The starting design was a 65-residue minibinder set against a response regulator receiver protein from Nostocales. Its structures and every change in binding described here were computed, and none was checked by experiment.

Target sequence: MNKIYGSHNFENVNLSDDTKDLDILPELTILVVDDDENMRLSLTDIFEICGIKVMTASNALEAFDLVEKFKLDLLISDINMPGENGYWLIEQIRKITSPKKSEIPAIAYTGNTEANAQKKALASGFQTYIQKPSKIQHLLTEVTKLLKFSQKLPGN

Starting binder sequence: MRHRFEREFDGQPFVIFVDLFDDGSYDFEIDYPETMPVDPAVAQRFINMAEAKALLARNEERRQQ

The predicted pose of the binder on its target:
């Protein structure tokens, strides 16, 4: 029997810890888009632990097809991908006629270190920008915020 | 308090234990069979699962208090 051990602290918890309801949300589907297989597998592991269904895409064209074909509740996408990038992807999604698809909450989750990468991601249509590497609690906090916000909006 | 979660990898079970402490810290232990092909990338995936489980366990304990 092999063993792995670790000791950690939860991140500094303040009154805005939104992860407290993560495991009681309705069954949701998140699309994870990243050309790195290990990243797709790792994020899938994390969200499935939380009871969230995950679909994955390895490139922007595949991701766009999935957004058009399936009902998805949140997008997490890298920006730097071979072929079309994450900016292109979110710009195309925001142009879809159906508001249920075009208004999908979207997180840019990327190792991009360009100056102004965050401003460009938000201007392209992402709601949130998270730079890799990020702690799992931070990622789950931002996911939960967006899922709660989209479920609270009138007319959505 | 100790929480126990069983998962599968490569068709074989492994177990995650999470110990939560009152000072806002936690320990984890991941037990897996010697026959399981765990390279450094898979080991990191198991660690990520343990961290996610720790957060869920904390939420469960807070709801019970």
């Amino acid at each position: 029997m092999n063993k792995i051990y670790g000791s950690h602290n939860f991140e500094n918890v303040n009154l805005s810890d939104d992860t407290k309801d993560l495991d009681i949300l309705p069954e949701l589907t998140i699309l994870v888009v990243d050309d790195d297989e290990n990243m797709r597998l790792s994020l899938t592991d994390i969200f499935e632990i939380c009871g969230i269904k995950v679909m994955t895409a390895s490139n922007a064209l595949e991701a766009f097809d999935l957004v058009e074909k399936f009902k998805l509740d949140l997008l997490i996408s890298d920006i730097n991908m071979p072929g079309e990038n994450g900016y292109w992807l979110i710009e195309q999604i925001r142009k879809i006629t159906s508001p249920k698809k075009s208004e999908i909450p979207a997180i840019a989750y990327t190792g991009n270190t360009e100056a102004n990468a965050q401003k460009k991601a938000l201007a392209s249509g992402f709601q949130t920008y998270i730079q890799k590497p990020s702690k799992i609690q931070h990622l789950l906090t931002e996911v939960t915020k967006l899922l709660k916000f989209s479920q609270k909006l009138p007319g959505n | 308090m100790r929480h126990r979660f069983e998962r599968e990898f490569d068709g074989q079970p492994f177990v995650i234990f999470v110990d939560l402490f009152d000072d806002g810290s936690y320990d984890f232990e991941i037990d897996y069979p010697e026959t399981m092909p765990v390279d450094p990338a898979v080991a990191q995936r198991f660690i990520n699962m343990a961290e996610a489980k720790a957060l869920l366990a904390r939420n469960e304990e807070r709801r019970q208090q």

The binder engaged two parts of the target. Its third strand ran alongside the target's N-terminal strand, with backbone hydrogen bonds from binder Gly24, Tyr26, Phe28, Ile30 and Tyr32 to target Phe10, His8, Gly6, Ile4 and Asn2, respectively. Its helix lay across a largely helical surface that included target Ser42, Asp45, Ile46, Ile49 and Ile136. In each round, one replacement was made in the current lead, initially this design, and the result was compared with that lead.

In the first round, Glu34Asp was predicted to leave binding about the same. In the loop after the binder's third strand, Glu34 had rested against target Met1 and hydrogen-bonded to its backbone. The shorter aspartate kept the charge and these contacts and added a hydrogen bond to target Asn2. Such a bond may earn little where water competes for both partners. Glu34 stayed.

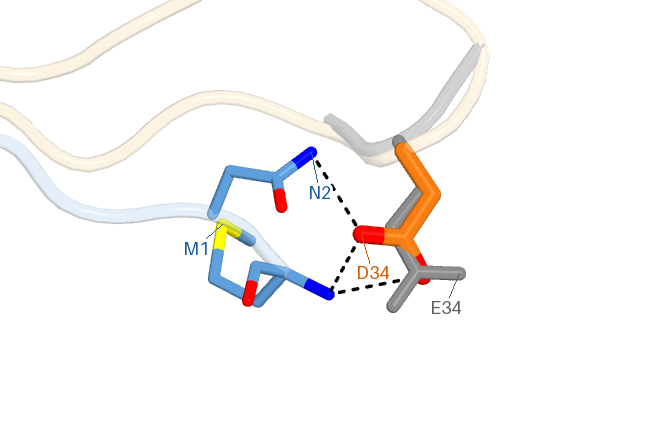
Glu34Asp beside target Met1 and Asn2, with the old side chain in gray, the new one in orange and target residues in blue. In every panel, a dashed line is a polar contact in that particular model; the description keeps to bonds found in a majority of the models.

Leu20Lys, in the binder's second strand, was predicted to diminish binding. Leucine had leaned on target Phe10, whereas lysine found no lasting partner. Binder Gly24 also lost its backbone bond to that residue, and binder Tyr26 and Phe28 came away from target His8. New contacts elsewhere, including a salt bridge from binder Arg7 to target Glu48, did not compensate. A charged side chain was probably a poor neighbor for the phenyl ring, and the leucine was retained.

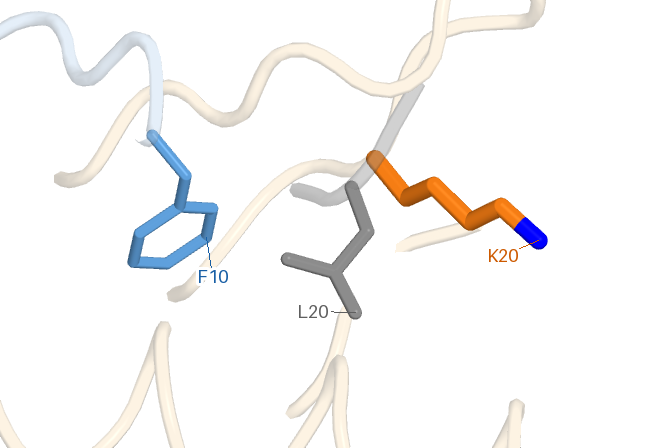
Leu20Lys and target Phe10.

Next came Arg62Val, with essentially no effect on predicted binding. Near the end of the binder's helix, arginine had formed a salt bridge with target Asp17, while valine made no persistent contact. This peripheral charge pair apparently contributed little. The current lead was unchanged.

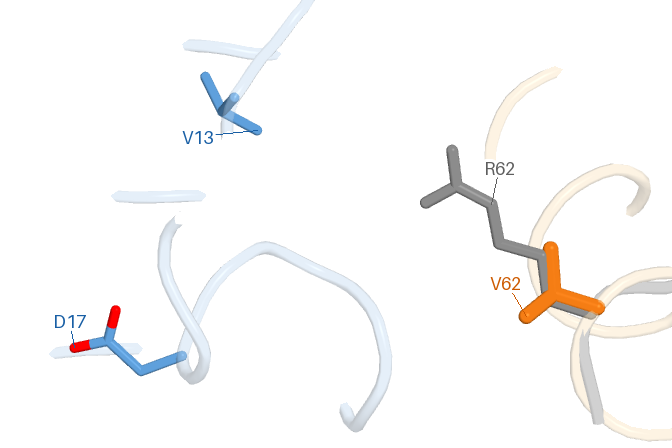
Arg62Val with target Val13 and Asp17.

Ala52Val was predicted to boost binding. From the middle of the binder's helix, alanine had only grazed target Ile46 and Ile49. Valine nestled against both and also reached target Leu140, suggesting that its extra methyl groups filled spare room among these nonpolar side chains. The gain came even though binder Glu51 lost its hydrogen bond to target His8, and binder Leu55 and Leu56 left target Leu140 and Cys50, respectively. This variant became the current lead.

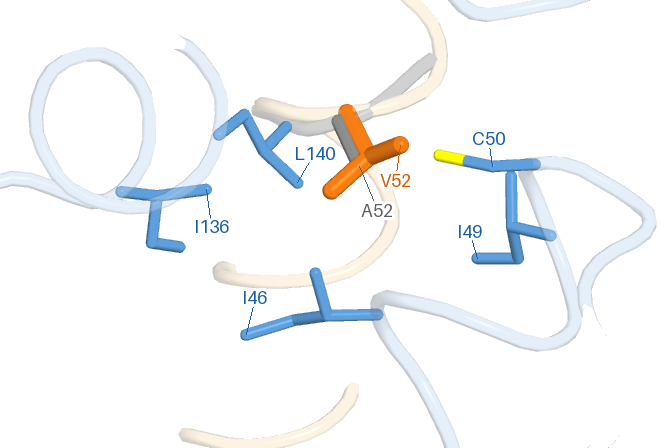
Ala52Val among target Ile46, Ile49, Cys50, Ile136 and Leu140.

One position earlier in the helix, Glu51Arg diminished predicted binding. Glutamate had lain against target His8 and Ile136. Arginine kept the Ile136 contact and met His8 through a hydrogen bond instead. Those contacts offer no clear reason for the decline, though the reversed charge or greater length may have suited the site poorly. The replacement was dropped.

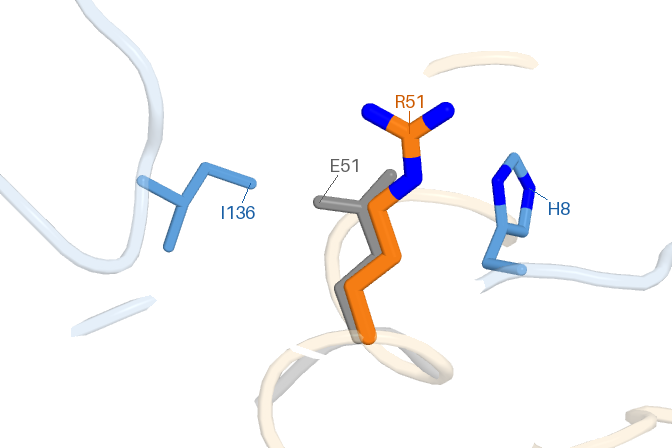
Tested replacement Glu51Arg with target His8 and Ile136.

Binding was predicted to diminish with Tyr26Ile, in the binder's third strand. Like tyrosine, isoleucine touched target His8 and Phe10 and held the backbone bond to His8. Its neighbors shifted, however: binder Leu20 and Gly24 lost their contacts with target Phe10, and binder Phe28 lost target His8. The branched side chain may have crowded this end of the strand pairing. Tyr26 was kept.

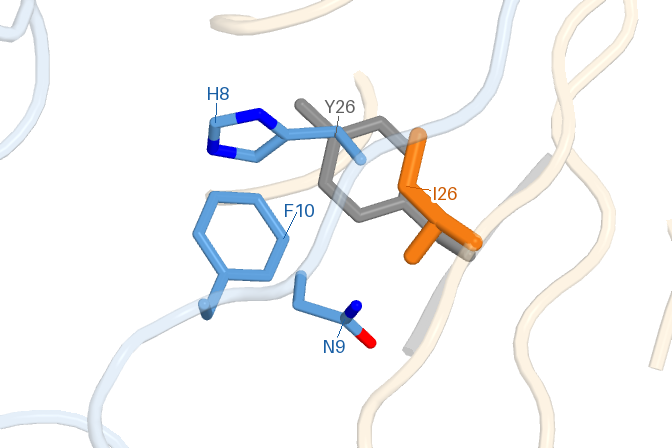
Tyr26Ile alongside target His8, Asn9 and Phe10.

Phe28Asn was predicted to diminish binding sharply. At the center of the same strand, the phenyl ring had spread over target Tyr5, Gly6 and His8. Asparagine preserved only the backbone bond to Gly6. Binder Leu20 and Gly24 again lost target Phe10, and the salt bridge from binder Asp31 to target Lys3 broke, despite small gains elsewhere. Glycine leaves room that a broad ring can fill, which a small polar amide probably could not do. The current lead stood.

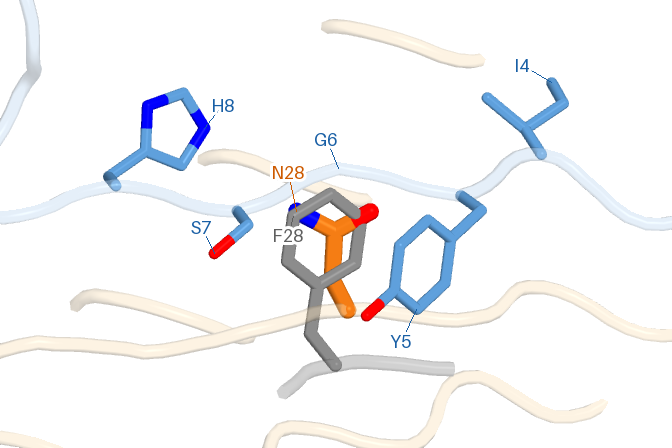
Phe28Asn opposite target Ile4, Tyr5, Gly6, Ser7 and His8.

Back on the binder's helix, Leu56Phe also greatly diminished predicted binding. Leucine had touched target Asp23 and Ile49, and phenylalanine touched both as well as target Cys50. The contacts alone do not explain the loss, although a wide, rigid ring may have been hard to accommodate. Leu56 remained.

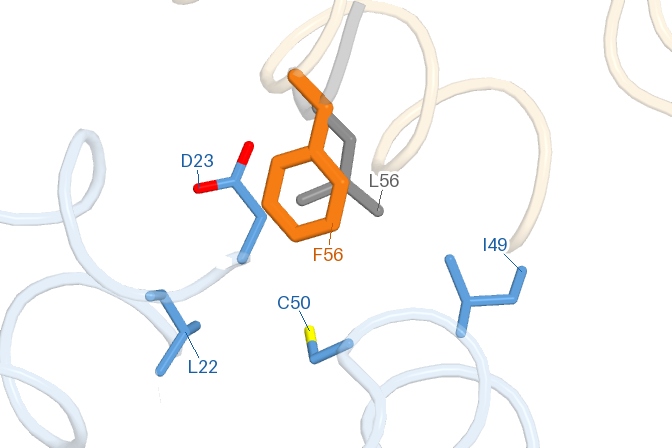
Leu56Phe with target Leu22, Asp23, Ile49 and Cys50.

For Ala54Gly, the prediction was greatly diminished binding. The methyl group of this binder helix residue had sat against target Phe10, and glycine offered nothing in its place. The binder shifted on the target, and its Leu20 and Gly24 lost Phe10 too. The methyl likely helped seat that ring, and glycine's flexibility may also have weakened the helix. The alanine was retained.

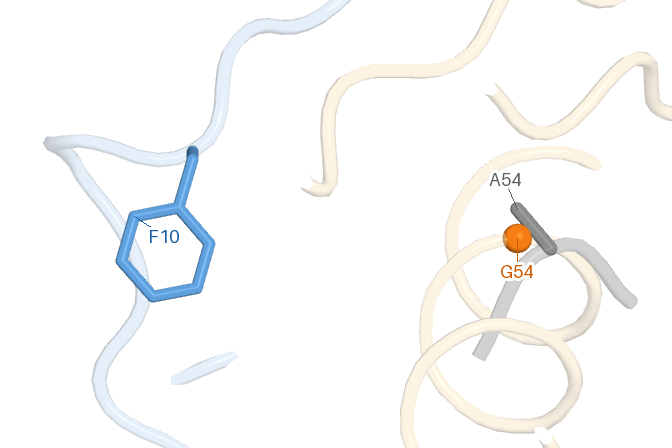
Ala54Gly next to target Phe10.

Val52Trp was predicted to diminish binding severely. Valine had fitted against target Ile46, Ile49 and Leu140, but with tryptophan the complex could not be modelled reliably, so its contacts are uncertain. The likely reading is that a space with room for valine could not take an indole ring. The current lead kept Val52.

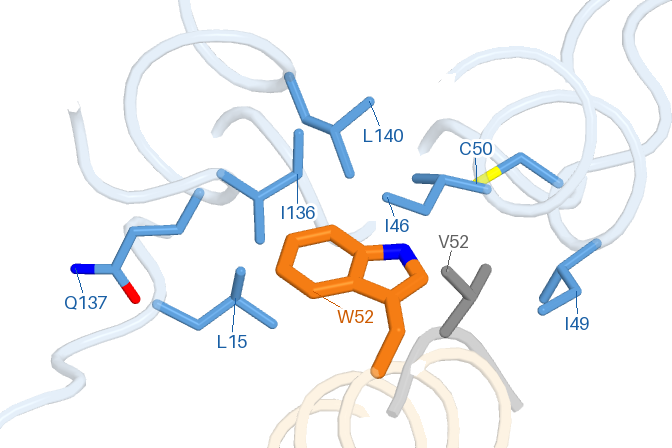
Val52Trp near target Leu15, Ile46, Ile49, Cys50, Ile136, Gln137 and Leu140.

At the next helix position, Lys53His boosted predicted binding. Both side chains rested on target Ile49, and the only contact gained was between binder Leu56 and target Cys50. A compact, mostly uncharged ring may cover isoleucine better than a flexible lysine does, though the contacts leave the cause open. His53 joined Val52 in the current lead.

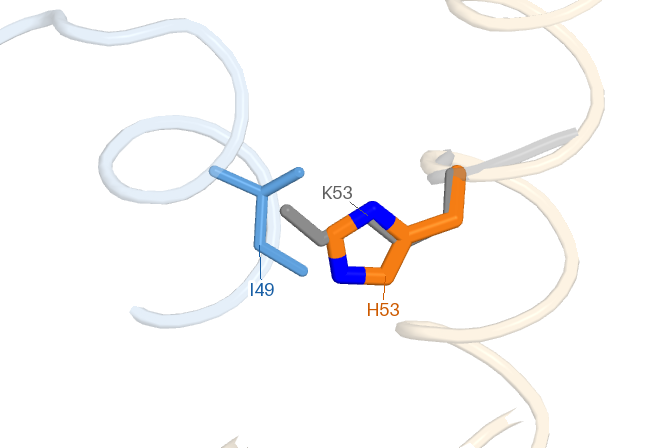
Lys53His beside target Ile49.

Val52Lys was predicted to diminish binding substantially. In the current lead, valine contacted target Ile46 and Ile49. Lysine kept both, reached target Cys50 and Leu140, and formed a salt bridge with target Asp23. Meanwhile, binder Leu56 lost target Cys50, and binder Asn59 switched its hydrogen bond from the backbone of target Thr19 to Asp23. Fitting a long, charged chain into this nonpolar space probably cost more than the salt bridge returned. Valine stayed.

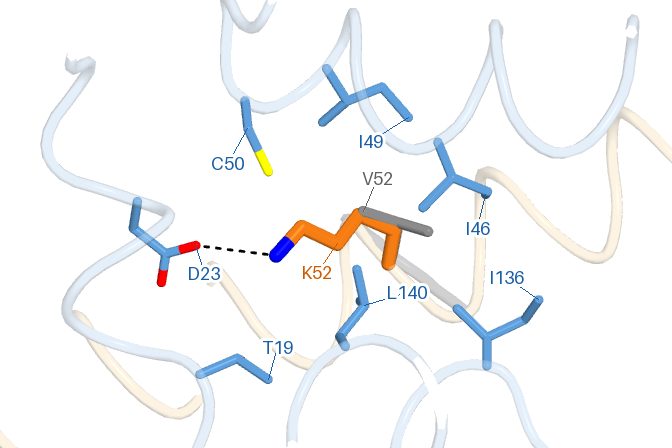
Val52Lys with target Thr19, Asp23, Ile46, Ile49, Cys50, Ile136 and Leu140.

A large drop in predicted binding followed Arg45Ile, nearer the start of the binder's helix. Arginine had lain along target Leu41 and formed a salt bridge with target Asp45. Isoleucine did neither and touched target Ser42 instead. Farther along, binder Asn48 traded target Ile136 for Ile46, and binder Leu55 lost target Gln137. The site appeared to need arginine's reach, its charge or both, and the replacement was discarded.

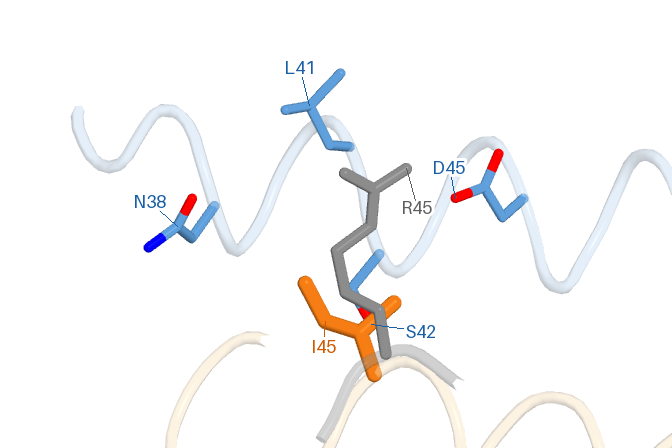
Arg45Ile facing target Asn38, Leu41, Ser42 and Asp45.

Arg45Phe likewise was predicted to diminish binding strongly. The ring reached target Ser42 and Asp45, but the Leu41 contact and the salt bridge were gone. Binder Met49 also lost target Asp45, and binder Val52 lost target Ile46, while binder Tyr26 and Glu51 took over from Leu55 at target Gln137. Touching a carboxylate with a nonpolar ring seemed no substitute for pairing its charge. Arg45 was kept.

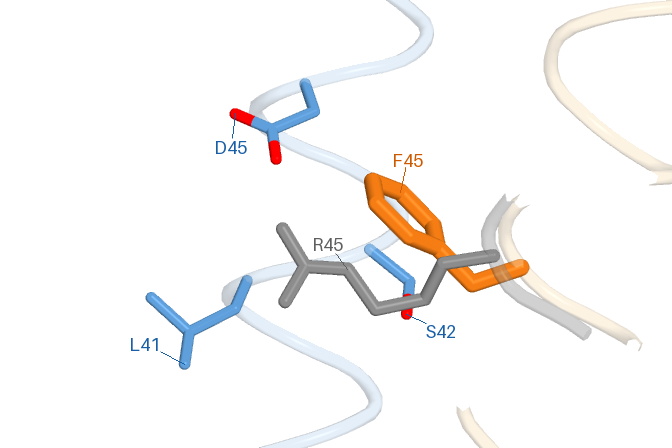
Arg45Phe facing target Leu41, Ser42 and Asp45.

With Tyr26Ser, predicted binding was about level with the current lead. Serine kept the strand's backbone bond to target His8 but gave up tyrosine's side-chain contacts with target His8 and Phe10. Binder Leu20 and Arg58 also left Phe10, while binder Phe28 gained target Ser7. The ring was therefore apparently dispensable. Unlike isoleucine, serine spared the backbone bond from binder Gly24 and the contact of binder Phe28 with target His8, which may explain why it was tolerated. Tyr26 remained.

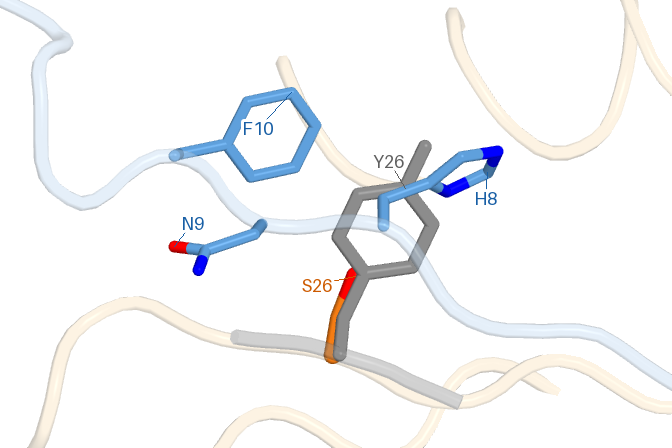
Tyr26Ser alongside target His8, Asn9 and Phe10.

Arg45Tyr was predicted to diminish binding by a wide margin. Tyrosine touched target Ser42 and Asp45 and even hydrogen-bonded to the latter. Yet, as with isoleucine and phenylalanine, the salt bridge and the contact with target Leu41 disappeared, and binder Leu55 lost target Gln137. A neutral hydrogen bond seemed unable to replace what arginine supplied, so the current lead was unchanged.

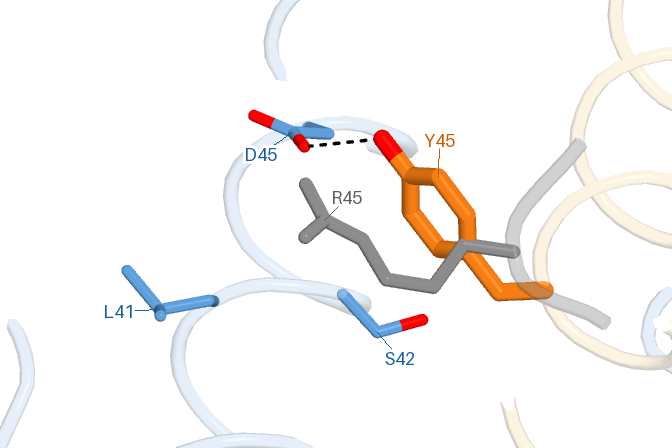
Arg45Tyr facing target Leu41, Ser42 and Asp45.

Glu29Gln made no appreciable difference to predicted binding. Glutamine, similar in shape but neutral, kept this third-strand position against target Tyr5 while losing the salt bridge to target Lys3. Binder Asp31 also paired with that lysine, which may have made the bridge redundant. The replacement was not carried forward.

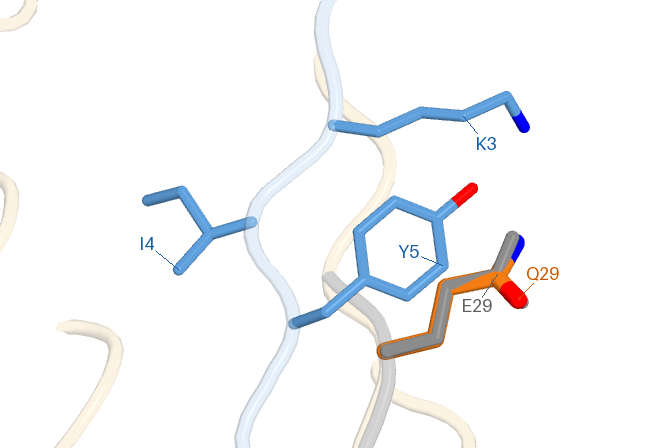
Glu29Gln with target Lys3, Ile4 and Tyr5.

The best design overall carried Ala52Val and Lys53His. It was predicted to bind far better than the starting design, and its interface was modelled with confidence.

Final binder sequence: MRHRFEREFDGQPFVIFVDLFDDGSYDFEIDYPETMPVDPAVAQRFINMAEVHALLARNEERRQQ

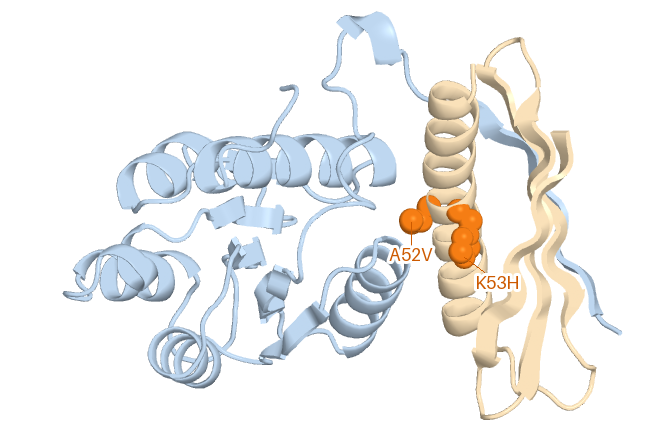
The whole final complex, with the target in pale blue, the binder in pale orange and the side chains of binder Val52 and His53 as orange spheres.

For this target, the predictions favored a binder strand paired along target Asn2 to Phe10, with a broad ring such as Phe28 over target Gly6. Around target Phe10, they favored the binder's nonpolar Leu20 and Ala54. On the binder's helix, they preferred a compact hydrophobic valine at 52 against target Ile46 and Ile49, histidine over lysine at 53, leucine at 56 and glutamate over arginine at 51. Binder position 45 favored arginine, whose long, positive side chain could both lie along target Leu41 and pair with target Asp45. Binder positions 29, 34 and 62 tolerated the replacements tried, and 26 accepted serine but not isoleucine.

The predictions argued against lysine at binder position 20, a small polar residue at 28, neutral replacements at 45, a bulky or charged side chain at 52, phenylalanine at 56 and glycine at 54. Added contacts did not in themselves mean better predicted binding, which seemed to depend more on matching each side chain's size and charge to the patch of target it faced.